# Mutating a nanobody against UPF0352 protein KUL10_00180

The target was UPF0352 protein KUL10_00180, from Alteromonadaceae.

Target sequence: MPQQSKYSDESFENLMQDVIVALEKHNAGTDLSLMVLGNVVTNIFANQVAPQNREAMIEKFCEILKRSTKGN

Starting nanobody, numbered sequentially rather than by an antibody scheme: QVQLQESGGGLVQAGGSLRLSCAASGSTFGIVAMGWYRQAPGKEREQVAGINRGGGTNYADSVKGRFTISRDNDTVYLQMNSLKPEDTAVYYCAALSMEYLGPDDPNEYWGQGTQVTVSS

Nothing was measured at the bench; all structures and effects on binding were computed predictions.

## Trial 1: G102W

G102, in the nanobody's CDR3, made a backbone hydrogen bond to target K60. The G102W variant was predicted to perform worse than the starting design, which remained the baseline. It could not be placed reliably on the target, so the cause is uncertain, but a bulky indole may not suit a loop shaped around glycine.

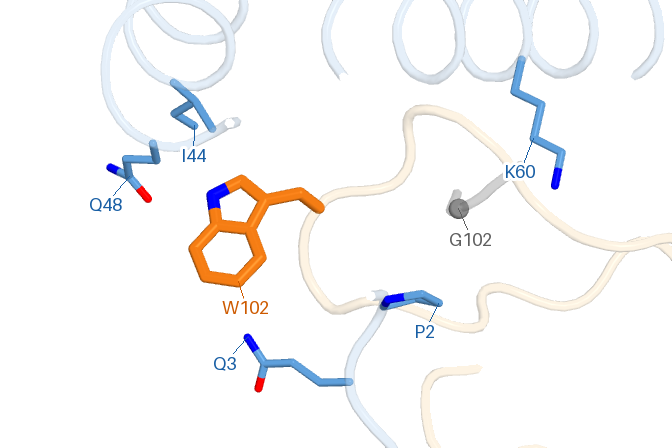
G102W laid onto the earlier design's pose, with the old residue gray, the new one orange, and target P2, Q3, I44, Q48 and K60 blue. The close-ups each come from a single predicted structure, whose polar contacts are dashed; the text follows the consensus of the predictions, so the two can differ.

## Trial 2: S27H

S27 in CDR1 only grazed target S5. Modelling S27H suggested essentially unchanged binding, and serine stayed. The histidine lay against target Q4 and S5, while binder F29 gained target D9 and binder M98 lost target L65. Extra contact with this probably mobile N-terminal loop brought no net benefit.

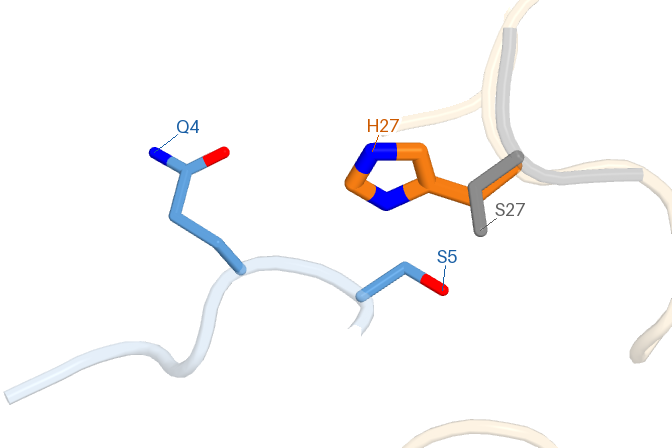
S27H beside target Q4 and S5.

## Trial 3: P103A

P103 in CDR3 made marginal contact with target K60. Introducing P103A was expected to leave binding intact, and the baseline stood. Alanine was just as peripheral, although binder M98 again lost target L65. The loop apparently did not depend on proline's rigidity.

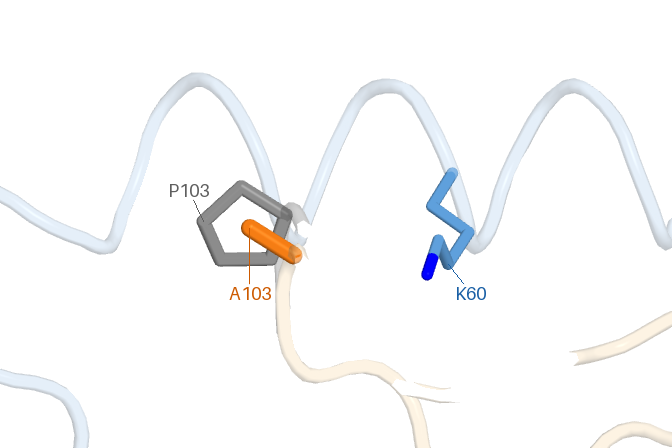
P103A with target K60.

## Trial 4: F29V

F29 in CDR1 rested against target S5, Y7 and F12. The F29V variant was predicted to perform on par with the baseline and was not kept. Valine touched target S5, D9 and F12, and both its backbone and that of binder T28 hydrogen-bonded to S5. The aromatic ring seemed replaceable here.

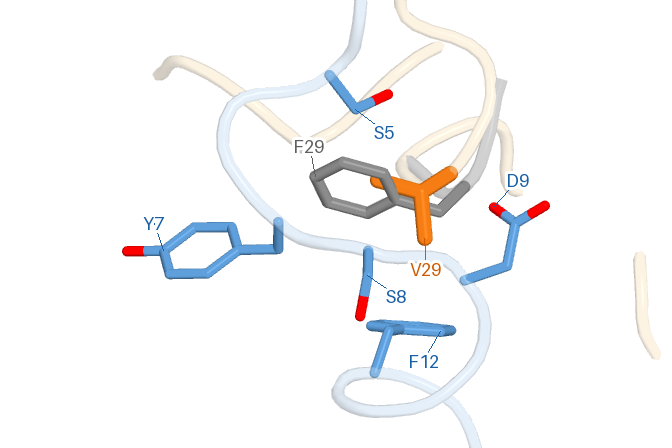
F29V among target S5, Y7, S8, D9 and F12.

## Trial 5: S97V

S97 in CDR3 scarcely reached target I64. Modelling S97V suggested better binding, and it became the baseline.

Valine made no more contact than serine had. Binder F29 exchanged target Y7 for D9, and binder E99 lost its hydrogen bond to target S5, none of which explains the gain. Possibly the β-branched side chain steadied CDR3 between L96 and M98, both of which engaged the target.

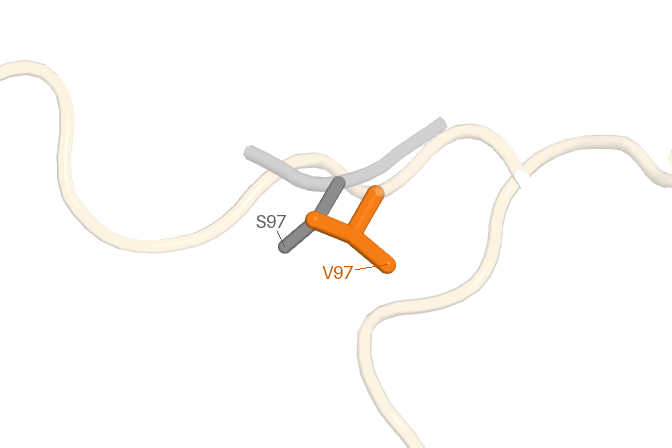
S97V, with no target residue near enough to be drawn.

## Trial 6: Y100R

In this baseline, Y100 in CDR3 lay against target S5 and Y7 and hydrogen-bonded to the backbone of K6. Introducing Y100R was expected to lower binding, so tyrosine stayed. Arginine gave up those contacts and merely brushed target K60, and a backbone hydrogen bond between binder T57 and target N72 also disappeared. The ring probably suited the target's N-terminal loop better than a positive charge near its lysines.

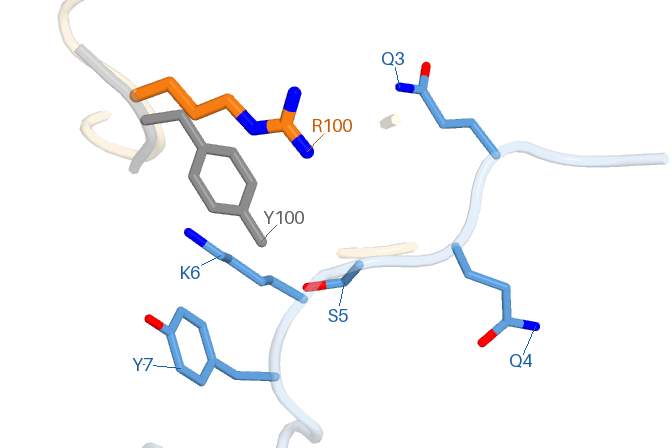
Y100R with target Q3, Q4, S5, K6 and Y7.

## Trial 7: F29S+E108D

F29 in CDR1 now sat against target D9, F12 and E13, while E108 in CDR3 formed a salt bridge with target R67. The F29S+E108D variant was predicted to outperform the baseline, and both mutations were carried forward.

Serine kept the same neighbours and hydrogen-bonded to target D9 and E13, while the shorter aspartate preserved the salt bridge. New hydrogen bonds also joined the backbone of binder T28 to target D9, and binder N52 to the backbone of target K70. A hydroxyl plausibly suits that acidic stretch of helix, but neither mutation was tried alone, so the credit cannot be assigned.

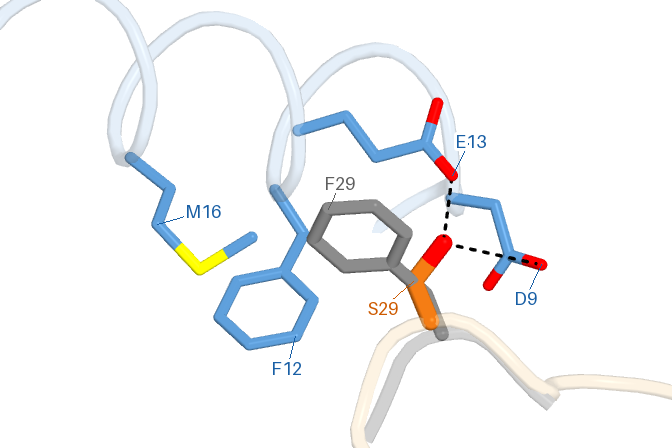
F29S with target D9, F12, E13 and M16.

## Trial 8: N107Y

N107 in CDR3 hydrogen-bonded to target K60 and leaned on I64. Modelling N107Y suggested much poorer binding, and it was dropped. Tyrosine lay across target K60, E63 and I64 without the hydrogen bond. The pose shifted, costing binder T28 its bond to target D9 and binder S29 its hold on E13. The ring was probably too large to fit without disturbing CDR1's contacts.

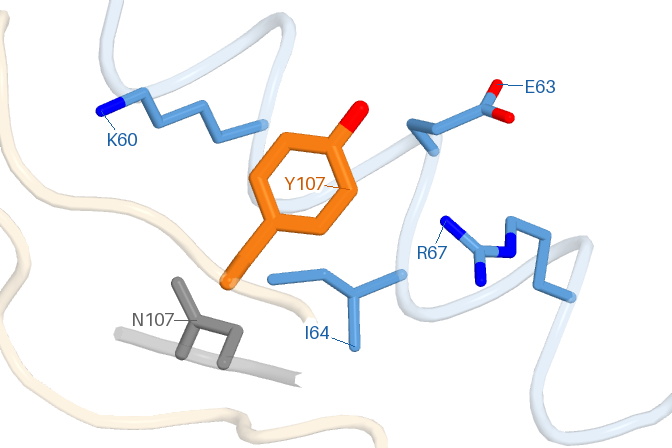
N107Y with target K60, E63, I64 and R67.

## Trial 9: G30F

G30 in CDR1 made only glancing contact with target F12. Introducing G30F was expected to raise binding, and it joined the baseline. The new ring packed against target F12, and binder E99 regained its hydrogen bond to target S5. Phenylalanine likely covered hydrophobic surface that glycine had left open.

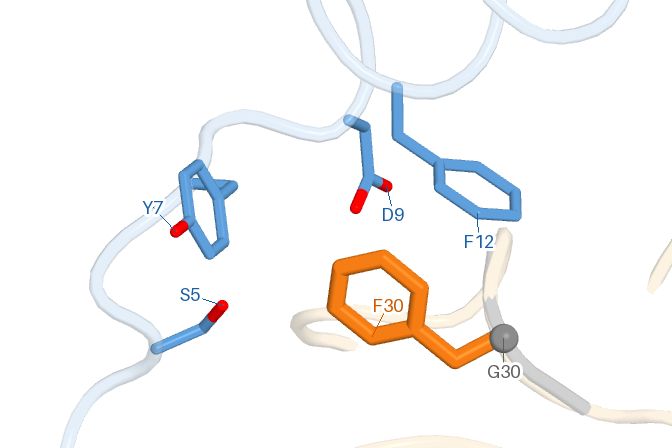
G30F among target S5, Y7, D9 and F12.

## Trial 10: T57N+N107L

T57 in CDR2 skimmed target G71 and N72, while N107 in CDR3 still engaged target K60 and I64. The T57N+N107L variant was predicted to perform worse than the baseline, and neither mutation was kept.

N57 made a backbone-to-backbone hydrogen bond with target N72, and binder S27 and Y100 added contacts with the target's N-terminal loop. Leucine, like tyrosine before it, touched target K60, E63 and I64 but could not hydrogen-bond through its side chain. That shared loss points to position 107, though the pair does not isolate it.

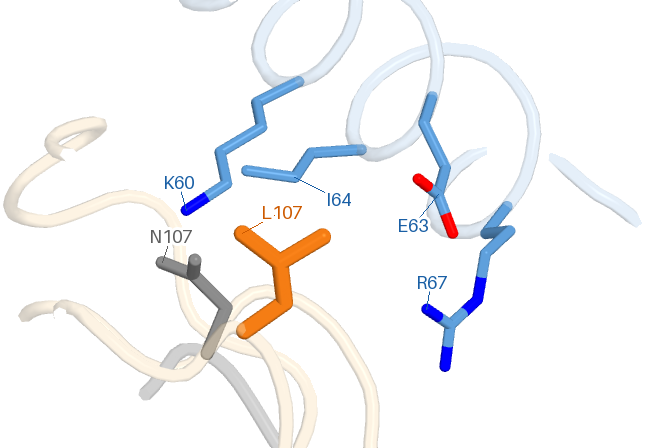
N107L with target K60, E63, I64 and R67.

## Trial 11: M98V

M98 in CDR3 lay across a hydrophobic helical patch formed by target F61, I64 and L65. Modelling M98V suggested far poorer binding, so methionine stayed. Valine reached only I64, and binder A33 lost target S68, although binder F30 gained target Y7. The short, branched side chain apparently could not span the patch.

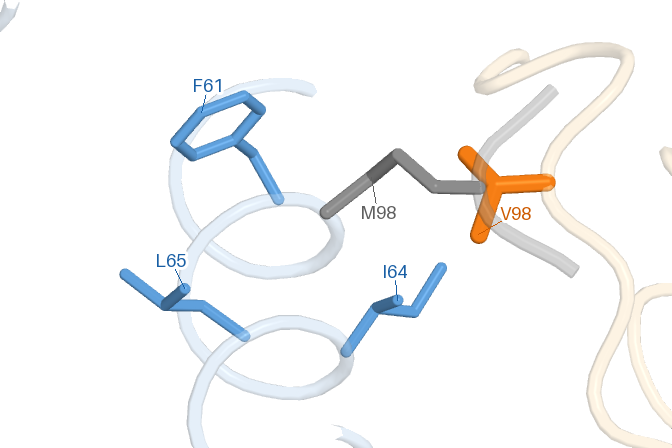
M98V with target F61, I64 and L65.

## Trial 12: T28I+D108N

T28 in CDR1 was by now only lightly in touch with target D9, and D108 in CDR3 held the salt bridge to target R67. Introducing T28I+D108N was expected to lower binding sharply, and the pair was discarded. No dependable pose emerged. Removing the charge opposite R67 is a plausible cause, but the isoleucine may have contributed too.

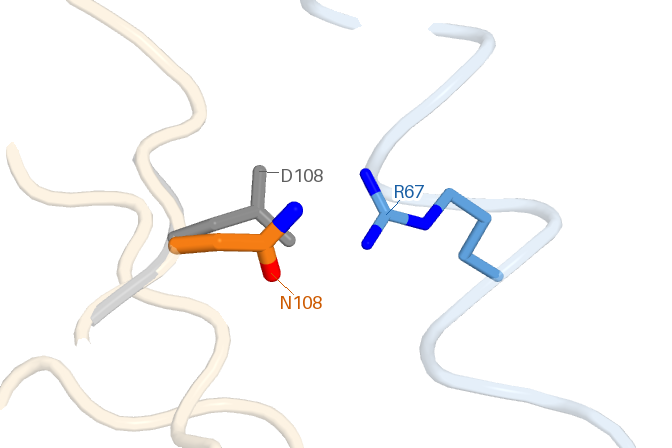
D108N laid onto the earlier design's pose, with target R67.

## Trial 13: P103A

P103 in CDR3 still sat at the fringe of target K60. In this newer background, the P103A variant was predicted to perform on par with the baseline, and proline stayed. Alanine again hardly reached K60, suggesting that this side chain mattered little.

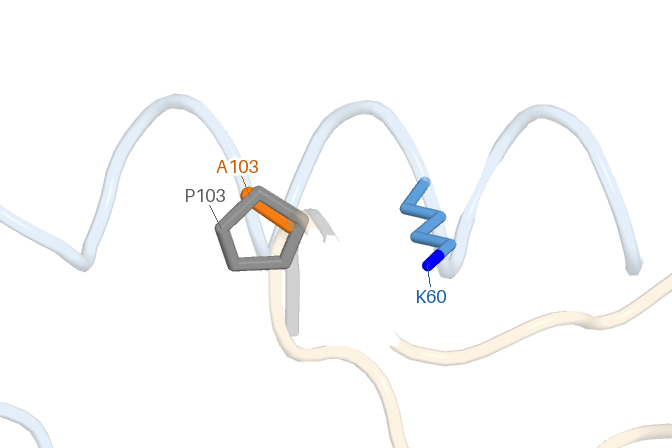
P103A beside target K60.

## Trial 14: M98R

Binder M98 covered target F61, I64 and L65 as before. Modelling M98R suggested poorer binding, and the baseline was retained. Arginine kept I64 and hydrogen-bonded to target S68, but left F61 and L65. Despite some new packing elsewhere, binder E99 and Y100 lost their hydrogen bonds to the target's N-terminal loop. Taken with valine, this implied that the patch needs hydrophobicity as well as reach.

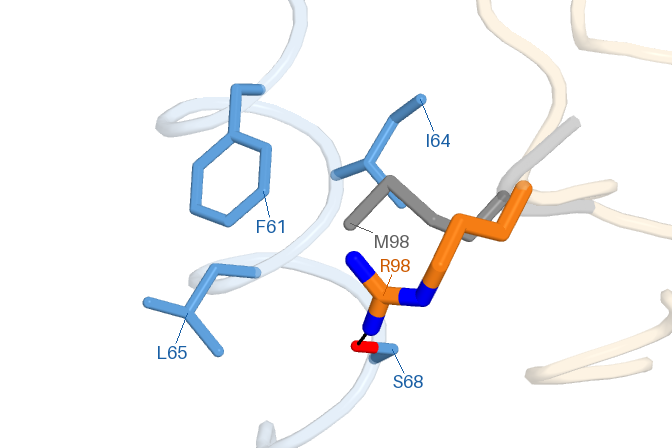
M98R with target F61, I64, L65 and S68.

## Trial 15: T57S

T57 in CDR2 lay just within reach of target G71 and N72. Introducing T57S was expected to leave binding about the same, and it was not adopted. Serine made the same backbone hydrogen bond to N72 that asparagine had. A bond to the target's last residue, which is probably flexible, seemed worth little.

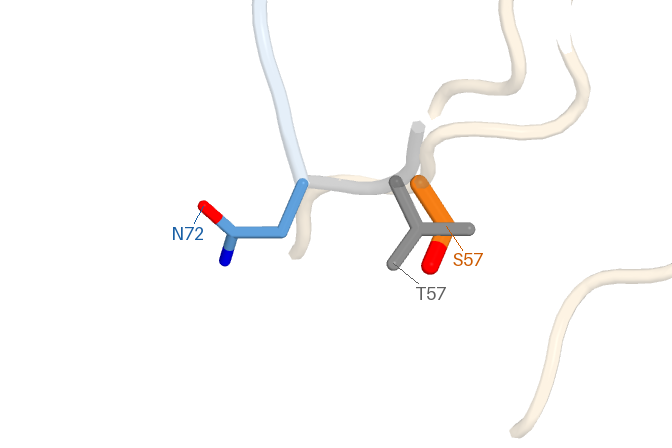
T57S with target N72.

## Trial 16: F30L+L101G

F30 in CDR1 contacted target F12, and L101 in CDR3 nestled against target M57, K60 and F61. The F30L+L101G variant was predicted to perform far worse than the baseline and was set aside.

L30 still reached F12, whereas G101 had no stable target contact. Binder Y100 picked up target F61, but binder A33, M98 and E99 each lost an interaction. Stripping leucine from the hydrophobic patch is the likelier cause, although neither mutation was tested separately.

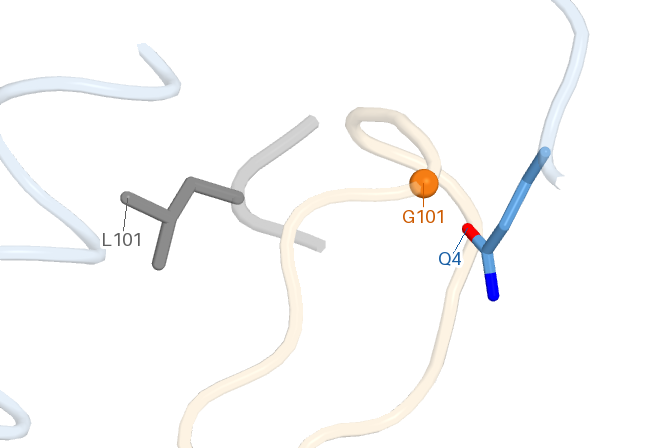
L101G, with the old binder laid onto the new pose and target Q4 drawn.

## Trial 17: L96F

L96 in CDR3 fitted against target I64, R67 and S68. Modelling L96F suggested much weaker binding, and leucine stayed. Phenylalanine retained only R67, binder M98 lost target L65, and the hydrogen bond to the backbone of target K70 passed from binder N52 to N58. Since both side chains are hydrophobic, the problem was probably the size and shape of the flat ring.

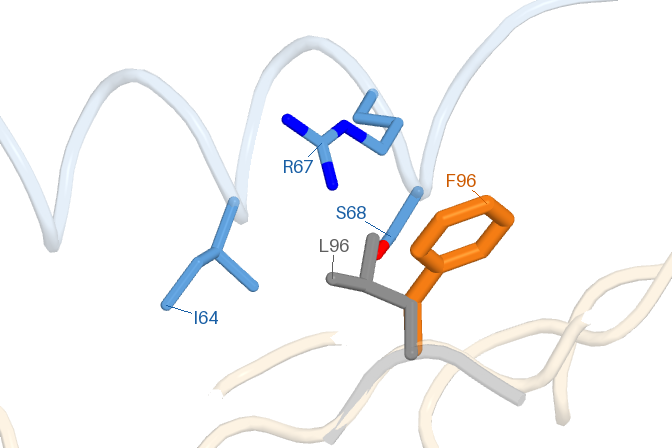
L96F with target I64, R67 and S68.

## Trial 18: S29I

S29 in CDR1 touched target D9, F12 and E13, with a hydrogen bond to E13. Introducing S29I was expected to leave binding intact, and the baseline did not change. Isoleucine kept D9 and F12 but lost E13, while binder E99 and L101 lost contacts with target S5 and K60, respectively. Serine's hydrogen bond therefore looked dispensable, another reason not to credit it with the gain from F29S+E108D.

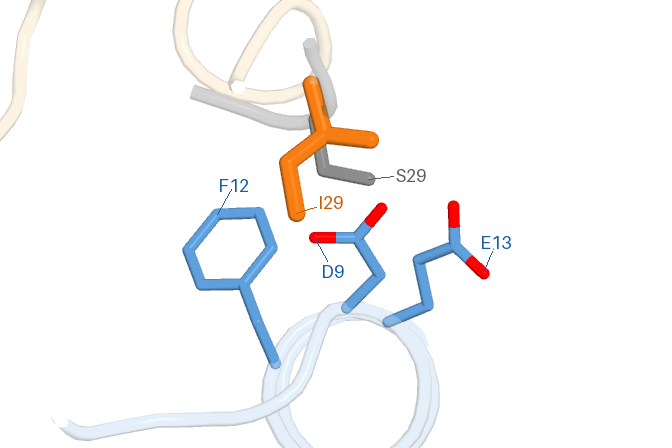
S29I with target D9, F12 and E13.

## The final design: F29S+G30F+S97V+E108D

The best design carried F29S+G30F+S97V+E108D. It was predicted to bind far better than the starting nanobody, with moderate confidence in the modelled interface.

Final sequence: QVQLQESGGGLVQAGGSLRLSCAASGSTSFIVAMGWYRQAPGKEREQVAGINRGGGTNYADSVKGRFTISRDNDTVYLQMNSLKPEDTAVYYCAALVMEYLGPDDPNDYWGQGTQVTVSS

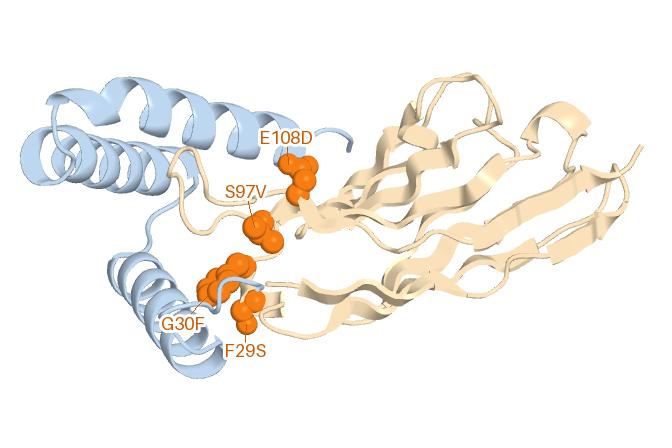
The whole final complex, with the target pale blue, the binder pale orange and the side chains that differ from the start as orange spheres.

## What this target wants from a binder

The predictions favored a closely fitted hydrophobic CDR3 against the target's helical surface from M57 to S68. That meant leucine at binder position 96, a long nonpolar methionine at 98 and, judging from a paired mutation, leucine at 101. Valine at 97 helped, perhaps indirectly. Around this core, they favored a compact hydrogen-bonding residue at 107 for target K60 and probably an acid at 108 for target R67. Toward the target's N-terminus, they preferred phenylalanine to glycine at binder position 30, against target F12, and tyrosine to arginine at 100.

Binder positions 27, 29, 57 and 103 tolerated substitution, but added contacts with the target's chain ends did not by themselves improve predicted binding. The models argued against bulky aromatics at 96, 102 and 107, arginine at 98 or 100, and shortening the side chains that reached target F61.